Biochemist: A tyrosine on a helix near the target's C-terminus stands out at this site, among acidic residues and lysines. The target is a (2Fe-2S) ferredoxin domain-containing protein from Bacteroidota, and the binder is a nanobody, numbered sequentially rather than by an antibody scheme.

Target: MNIKVCVGSSCHLKGSYDVIEVFKEILKKYDVEDLVDLQASFCLGFCSQGVTVKADDLDEPTVKQIGKDELFIHNVNKDNAEELFAKEIYPLLNLK

Starting nanobody: QVQLQESGGGLVQAGGSLRLSCAKSGRRPVLLNMGWFRQAPGKEREFVAAIRLLDGSTNYADSVKGRFTILRDKGMNTAYLQMNSLEPEDTAVYYCAADPQYDAGPEDFNFWGQGTQVTVSS

Computed backbone of the complex, before any changes:
């Protein structure tokens, strides 16, 4: 799985890097650093929706389950990142 | 493997108090909900209380509201059940339960402890 933090237009740059740092700590806390590749990425067209995070490179069972091959999460900040990860991303990791 | 271990059960007089603890061991999965269930002899296991570990939101069975309090530690490894104003009807085996799901209802718990006996004498 890839987690991409959008580092789009200058209006979100500082907030995007704070989100990247928080996600590094989240992946360590949840013991899933080996399952996730955390990246910065450009996601044009989402500036009005705050910091956007994309999950992609999903396995076939997950794509069938959610009916799409990527997931967008908007308005991410350092205060809500863990709740959004726990709710939207963590269930998509196949932990056996 | 994730394992749950209860402690703090025992014998107590009616009107008394006990605190149960549940400790998680193991690395994966991270548990996001913890709760307590109980089973009296000859009865079905019933929900008692649950807490969401990230935000501390709680849910209680009507039979224990105002008497029991579920608590968590900040490390997300331990939940507690403070039981006050105990009645003989509270006598049961108390089970810790937990789940990695963010929104877990009483029927969604997949990890279980061995149980601890609570006996309330009149």
């Amino acid at each position: 799985m890839n987690i991409k933090v959008c580092v789009g237009s200058s209006c979100h740059l500082k907030g995007s890097y704070d989100v990247i740092e928080v996600f590094k700590e989240i992946l360590k806390k949840y013991d899933v650093e080996d399952l996730v590749d955390l990246q910065a990425s450009f996601c044009l067209g989402f500036c009005s929706q705050g910091v956007t995070v994309k999950a992609d490179d999903l396995d076939e069972p997950t794509v069938k389950q959610i009916g799409k091959d990527e997931l967008f999460i908007h308005n991410v900040n350092k205060d809500n990142a863990e709740e959004l990860f726990a709710k939207e991303i963590y269930p998509l990791l196949n932990l056996k | 493997q994730v394992q749950l271990q209860e402690s703090g059960g025992g014998l107590v007089q009616a009107g008394g108090s006990l605190r149960l603890s549940c400790a998680k061991s193991g690395r994966r999965p991270v548990l996001l909900n913890m709760g307590w269930f109980r089973q009296a002899p000859g009865k079905e296991r019933e929900f008692v209380a649950a807490i969401r570990l990230l935000d501390g939101s709680t849910n209680y069975a009507d039979s224990v509201k105002g008497r029991f309090t579920i608590l968590r530690d900040k490390g997300m490894n331990t939940a507690y059940l403070q039981m006050n104003s105990l009645e003989p009807e509270d006598t049961a085996v108390y089970y810790c339960a937990a789940d990695p799901q963010y929104d877990a209802g009483p029927e969604d718990f997949n990890f279980w402890g061995q149980g601890t006996q609570v006996t309330v004498s009149s």

Structural biologist: That is the target's Tyr90. The structures and binding effects here are all computed, and only experiments could confirm them. In the starting model, the nanobody's CDR1 loop lies across the target's Tyr30 and Tyr90 and brings arginines to Asp31 and Asp34, while CDR2 and CDR3 meet the helix bearing Glu82 and Glu83. This design is our first reference, and each mutant builds on the best so far.

Biochemist: What happens with P29L in CDR1 and D103W in CDR3?

Structural biologist: The pair is a large predicted loss. The binder's Pro29 rests on the target's Leu95, and its Asp103 only grazes Lys87. The mutant cannot be placed reliably, so no new contacts can be read and neither mutation singled out.

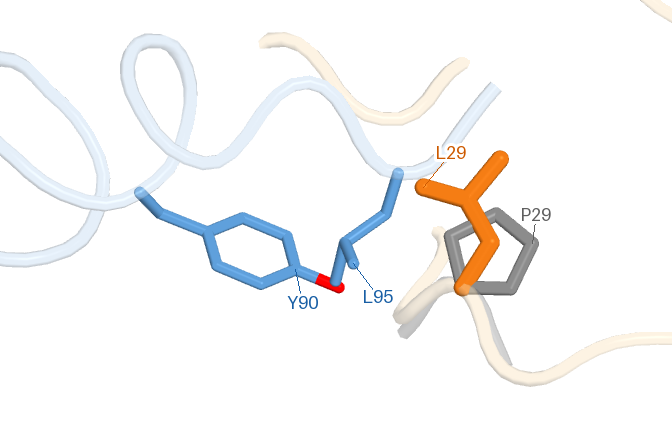
P29L near the target's Tyr90 and Leu95, with the old side chain gray, the new one orange and target residues blue. Dashes in these pictures mark polar contacts in a single prediction; the text follows the consensus of the predictions, so the two can differ.

Biochemist: And P29V with L54D in CDR2?

Structural biologist: That is expected to hurt badly, and the binding geometry is again uncertain. Valine lacks the ring with which proline restrains a loop, and aspartate puts a negative charge where the binder's Leu54 lies against the target's Glu82. Either could contribute.

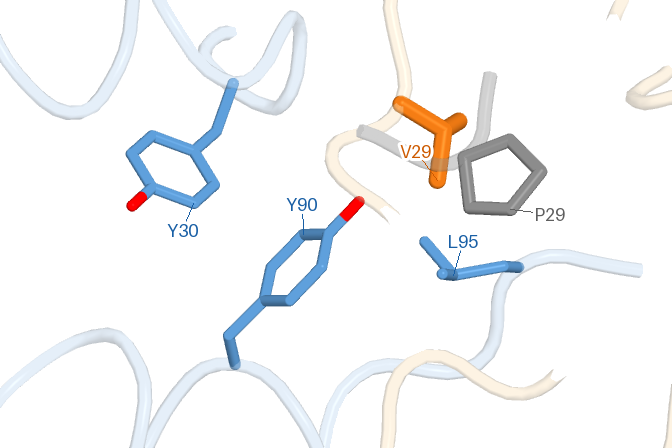
P29V with the target's Tyr30, Tyr90 and Leu95.

Biochemist: What about V30W and L32V, both in CDR1?

Structural biologist: This mutant scores far below the reference. The binder's Val30 sits against the target's Tyr30 and Tyr90, and its Leu32 against Tyr30 and Ala86. Enlarging one and shortening the other may spoil that hydrophobic fit, though there is no dependable model to show it.

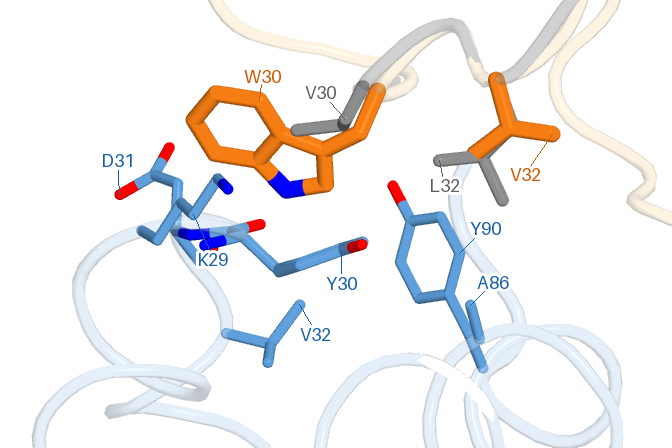
V30W and L32V laid onto the earlier design's pose, with target residues including Tyr30, Ala86 and Tyr90.

Biochemist: Suppose L32F comes with Y102R in CDR3?

Structural biologist: They are predicted to destabilize the complex severely, leaving no clear pose. The binder's Tyr102 hydrogen-bonds to the target's Glu83 and lies along Ala86 and Lys87. Arginine could suit the glutamate but repel the lysine, and phenylalanine may crowd Leu32's place.

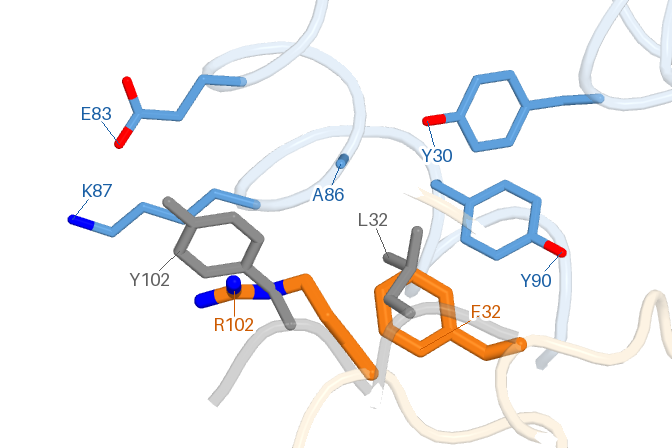
Y102R and L32F with the target's Tyr30, Glu83, Ala86, Lys87 and Tyr90.

Biochemist: How does L31F in CDR1 fare alone?

Structural biologist: It is a predicted gain, and the new reference carries Phe31. Neither side chain keeps hold of the target, so contacts don't explain the result. The larger ring might support the loop from within the nanobody.

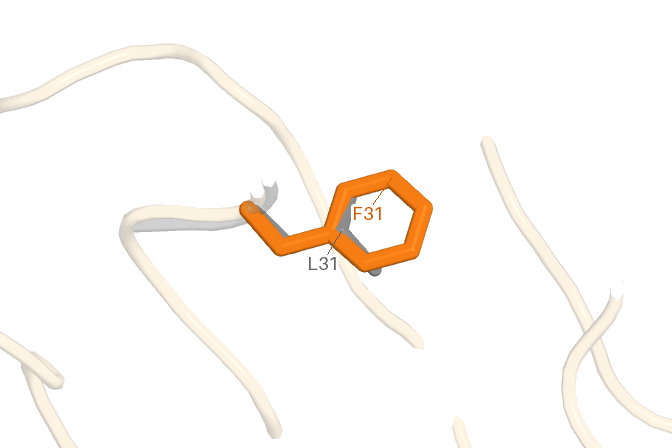
L31F, with no target residue close enough to be drawn.

Biochemist: Then S57R in CDR2 with P100I in CDR3?

Structural biologist: Together they are predicted to strengthen binding, and both carry forward. The binder's Pro100 only brushes the target's Tyr90, whereas Ile100 settles against the ring. The binder's Leu32 also gains Tyr90, its Pro29 gains Leu95, and its Arg28 trades packing against Asp31 for Leu35. Better hydrophobic coverage is a plausible reason, but Arg57 may contribute even without a lasting contact.

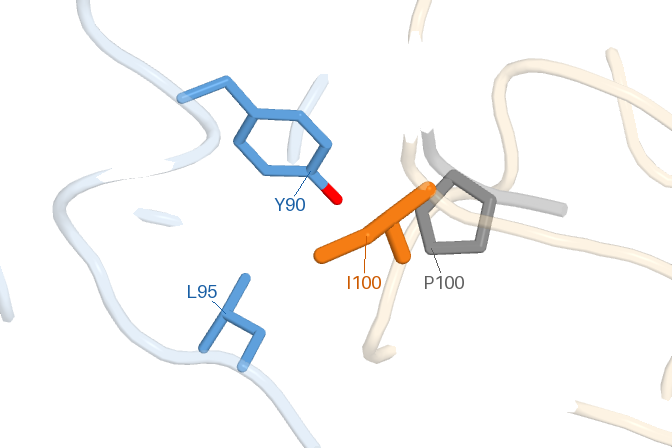
P100I with the target's Tyr90 and Leu95.

Biochemist: What does R28K do in CDR1?

Structural biologist: It is expected to hurt. The binder's Arg28 forms salt bridges with the target's Asp31 and Asp34, hydrogen-bonds to the Asp31 backbone and leans on Leu35 and Leu95. Lysine keeps the Asp34 bridge but otherwise just rests against Asp31. Charge alone seems insufficient, probably because arginine's broad guanidinium group can engage several partners at once.

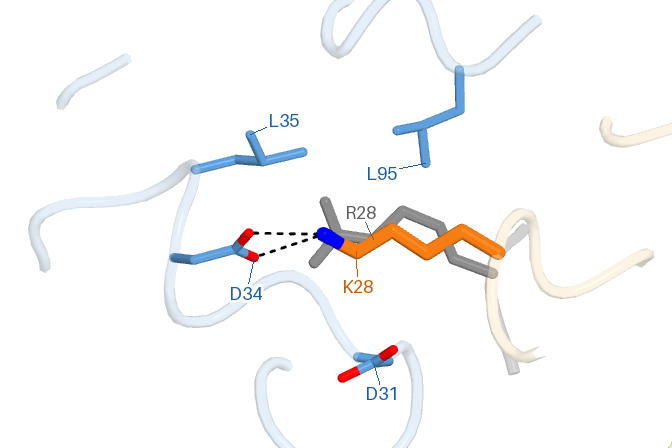
R28K with the target's Asp31, Asp34, Leu35 and Leu95.

Biochemist: And P29G with L32I?

Structural biologist: The predicted loss is large. Gly29 gives up the target's Leu95 and only skims Tyr30, Asp31 and Tyr90. Ile32 keeps the target's tyrosines but loses Ala86. The binder's Val30 picks up packing against Tyr90, but its Arg28 loses the Asp31 salt bridge. A looser loop, an ill-fitting branch or both could be responsible.

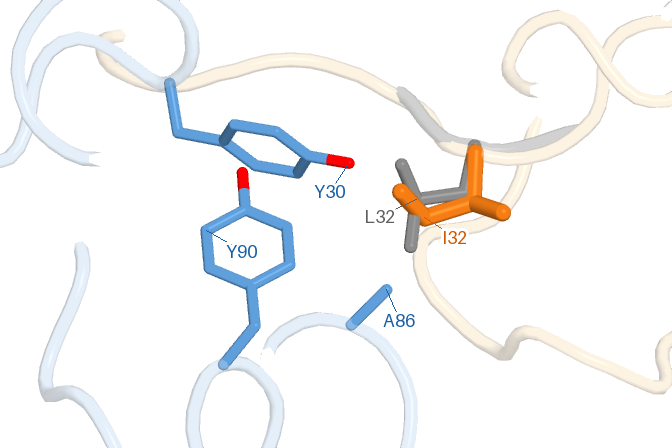
L32I with the target's Tyr30, Ala86 and Tyr90.

Biochemist: What comes of L54K with D103I?

Structural biologist: They are predicted to weaken binding sharply. Lysine in place of the binder's Leu54 could in principle pair with the target's Glu82, while isoleucine removes a charge near Lys87. With no trustworthy pose, the cause stays unresolved.

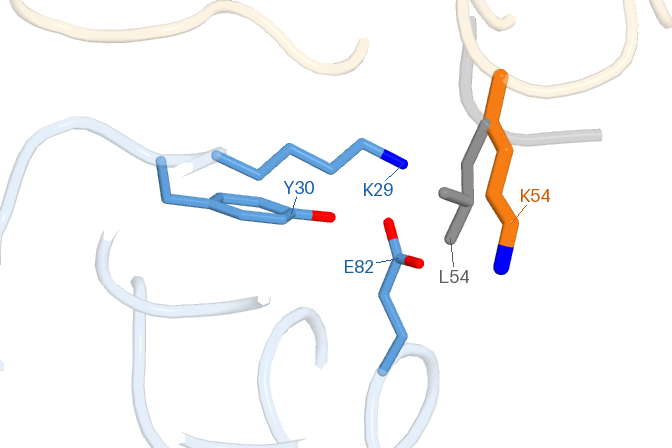
L54K with the target's Lys29, Tyr30 and Glu82.

Biochemist: How about L32W and Y102N?

Structural biologist: The mutant scores far below the reference, and its placement is uncertain. Tryptophan may be too bulky between the target's Tyr30, Ala86 and Tyr90, and asparagine offers little of tyrosine's surface to the stretch from Glu83 to Lys87.

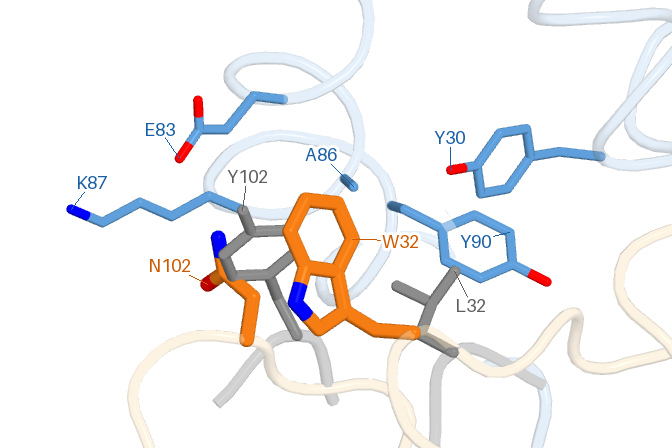
L32W and Y102N with the target's Tyr30, Glu83, Ala86, Lys87 and Tyr90.

Biochemist: What if P29L is paired with I100T?

Structural biologist: That is expected to hurt greatly. Leu29 still reaches the target's Leu95, but the smaller, more polar Thr100 leaves Tyr90. The binder's Leu32 loses that ring too, although Val30 gains it, and Arg28 slips off Leu35. Thinner packing around Tyr90 may matter, as may the missing proline.

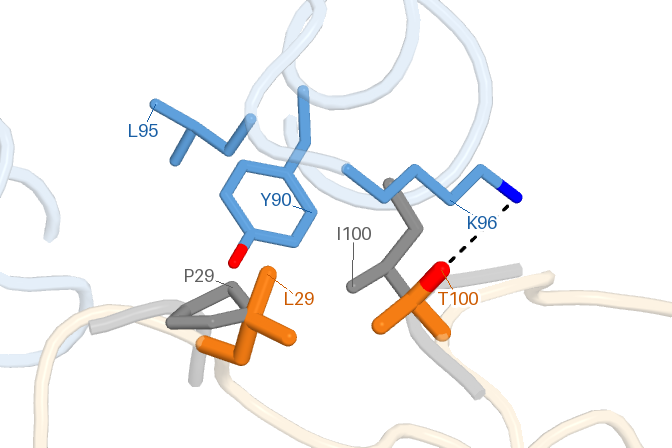
P29L and I100T with the target's Tyr90, Leu95 and Lys96.

Biochemist: And R28Y by itself?

Structural biologist: It is predicted to destabilize the complex severely, with no reliable pose. Tyrosine cannot make arginine's salt bridges to the target's Asp31 and Asp34. Lysine keeps the charge and costs less, which suggests that both charge and shape count here.

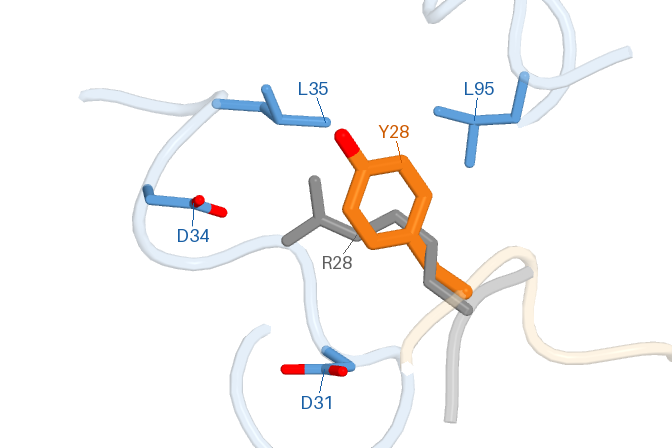
R28Y with the target's Asp31, Asp34, Leu35 and Leu95.

Biochemist: Where do L54Y and Y102D land?

Structural biologist: They score below the reference. Tyr54 extends from the target's Glu82 to Glu83 and Ala86. Asp102 still touches Ala86 and Lys87, but replaces the hydrogen bond to Glu83 with a like charge close by. Elsewhere, the binder's Arg52 bridges to Glu83, Met76 meets Lys29 and Arg28 loses Leu35. Repulsion may outweigh the added contacts, though Tyr54's own effect is unknown.

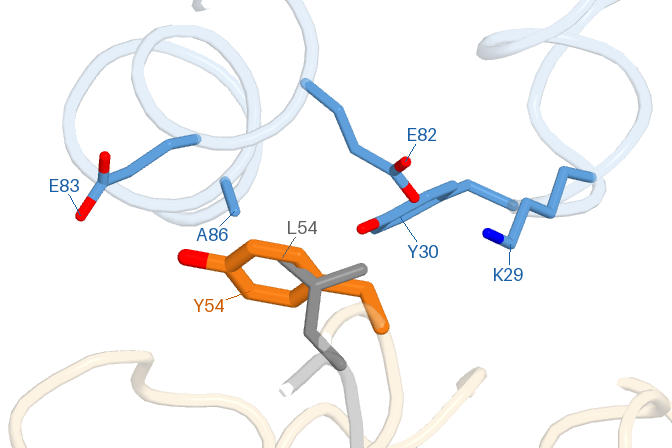
L54Y with the target's Lys29, Tyr30, Glu82, Glu83 and Ala86.

Biochemist: What about R28G with L32E?

Structural biologist: A large predicted loss follows, without a credible pose. Glycine removes the side chain that pairs with the target's aspartates, and glutamate brings charge to the largely nonpolar patch of Tyr30, Ala86 and Tyr90. Either might be enough.

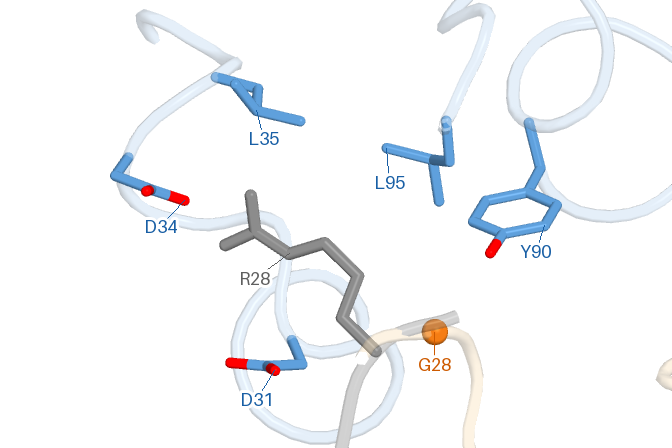
R28G with the target's Asp31, Asp34, Leu35, Tyr90 and Leu95.

Biochemist: And R28Y alongside F111D in CDR3?

Structural biologist: This is predicted to weaken binding greatly. Tyr28 keeps only the target's Leu95, losing the salt bridges and backbone hydrogen bond, and Asp111 drops the contact Phe111 makes with Lys96. R28Y alone fares very poorly too, so this says little about F111D.

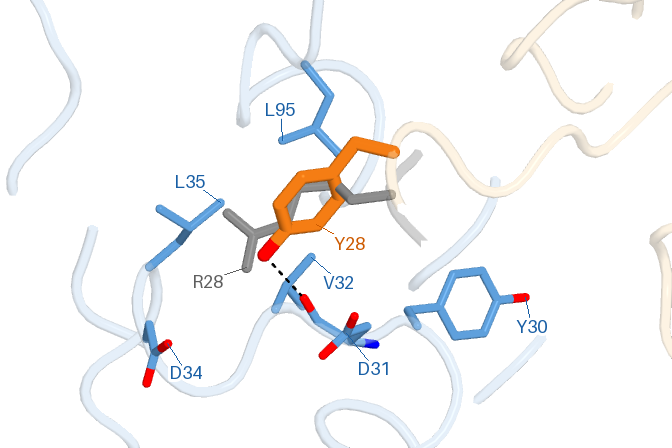
R28Y with target residues including Asp31, Asp34, Leu35 and Leu95.

Biochemist: What does L32A do alone?

Structural biologist: It is a predicted loss. Alanine falls short of the target's Tyr30, Ala86 and Tyr90, while the binder's Arg28 loses Leu35 and Pro29 loses Leu95. The binder's Val30 gains Tyr90, Leu54 gains Glu83 and Asp103 bridges to Lys87, apparently without compensating. As a lone mutation, it suggests that leucine's filling of this patch matters.

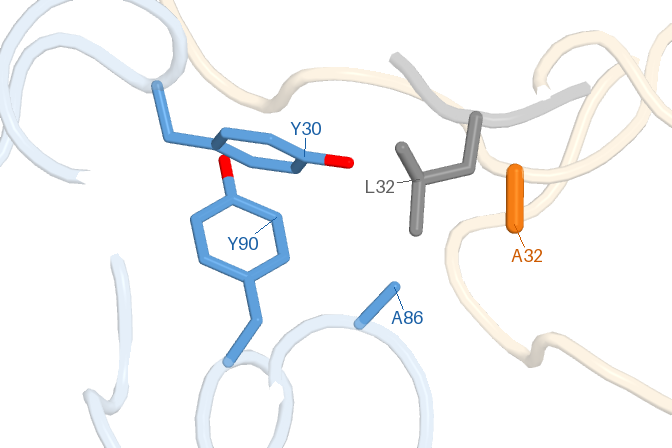
L32A with the target's Tyr30, Ala86 and Tyr90.

Biochemist: How do V30Y and P106E, in CDR1 and CDR3, compare?

Structural biologist: They are expected to help, and both join the reference. The binder's new Tyr30 keeps valine's contact with the target's Tyr30 and its backbone hydrogen bond to Tyr90, and extends to Lys29. The binder's Leu54 adds Glu83 and Ile100 adds Leu95, while Arg28 releases Leu35. Position 106 stays off the target before and after. The ring's wider coverage is a reasonable explanation, but Glu106 may share the credit.

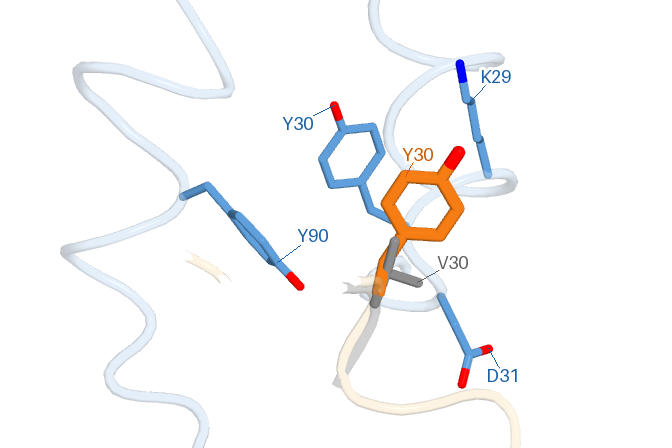
V30Y with the target's Lys29, Tyr30, Asp31 and Tyr90.

Biochemist: And D99S with D103E in CDR3?

Structural biologist: Predicted binding is essentially unchanged, so the reference stays. Neither position holds a persistent contact with the target in either version, which fits their tolerance of these swaps.

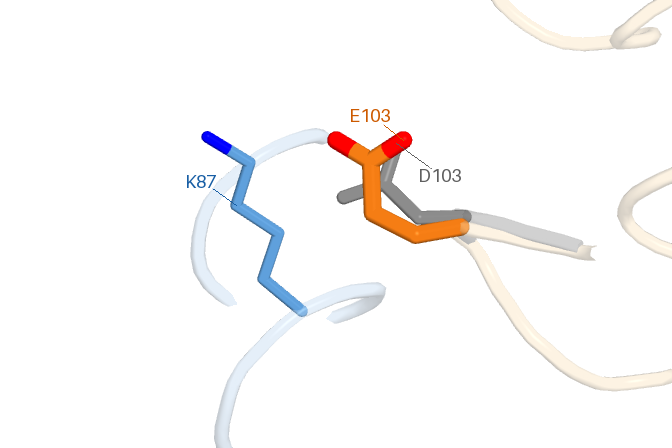
D103E with the target's Lys87.

Biochemist: What about Y30K with F111I?

Structural biologist: That mutant scores far below the reference. The binder's Lys30 retains the target's Tyr30 and the backbone bond to Tyr90, but exchanges Lys29 for Asp31. The binder's Arg27 and Arg28 lose their hydrogen bonds to the backbone of Lys28 and Asp31, respectively, and Leu54 loses Glu83. Lysine may unsettle CDR1, though Ile111 could act indirectly, since neither it nor Phe111 engages the target here.

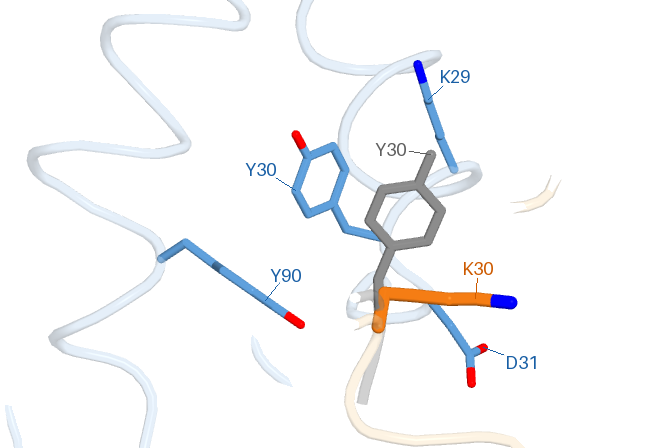
Y30K with the target's Lys29, Tyr30, Asp31 and Tyr90.

Biochemist: Which design comes out best overall?

Structural biologist: The one carrying V30Y, L31F, S57R, P100I and P106E. It scores far above the start, and its interface is predicted with confidence.

Final nanobody: QVQLQESGGGLVQAGGSLRLSCAKSGRRPYFLNMGWFRQAPGKEREFVAAIRLLDGRTNYADSVKGRFTILRDKGMNTAYLQMNSLEPEDTAVYYCAADIQYDAGEEDFNFWGQGTQVTVSS

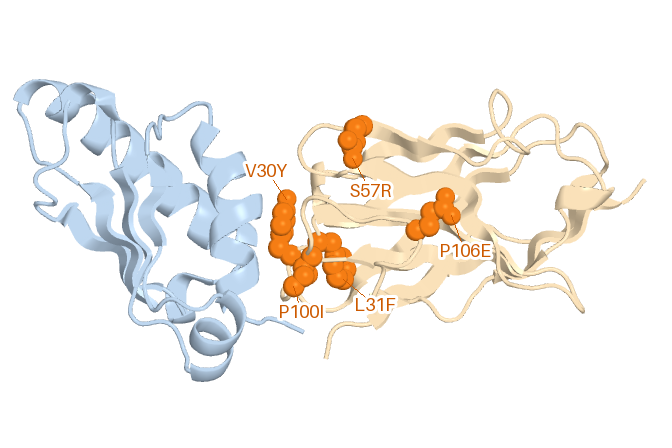
The whole final complex, with the target pale blue, the binder pale orange and side chains that differ from the start as orange spheres.

Biochemist: So what does this target want from a binder?

Structural biologist: The predictions favor arginines facing its acidic patch, Arg27 at Asp31 and especially Arg28 at Asp31 and Asp34, where even lysine falls short. Beside that, they favor hydrophobic cover, with the binder's Leu32 filling the space among the target's Tyr30, Ala86 and Tyr90. The binder's Tyr30 over Lys29 and Tyr30, its Ile100 near Tyr90 and Leu95, and its Leu54 and Tyr102 along the Glu82 to Lys87 helix complete the interface, although those positions only ever change in pairs of mutations. Phe31 is favored without a direct contact.

The predictions argue against replacing Arg28, shrinking Leu32 or putting an acid at position 102 beside the target's Glu83. Every mutant lacking the binder's Pro29, Leu32, Leu54 or Tyr102 scores below its reference, so keeping them is the cautious choice.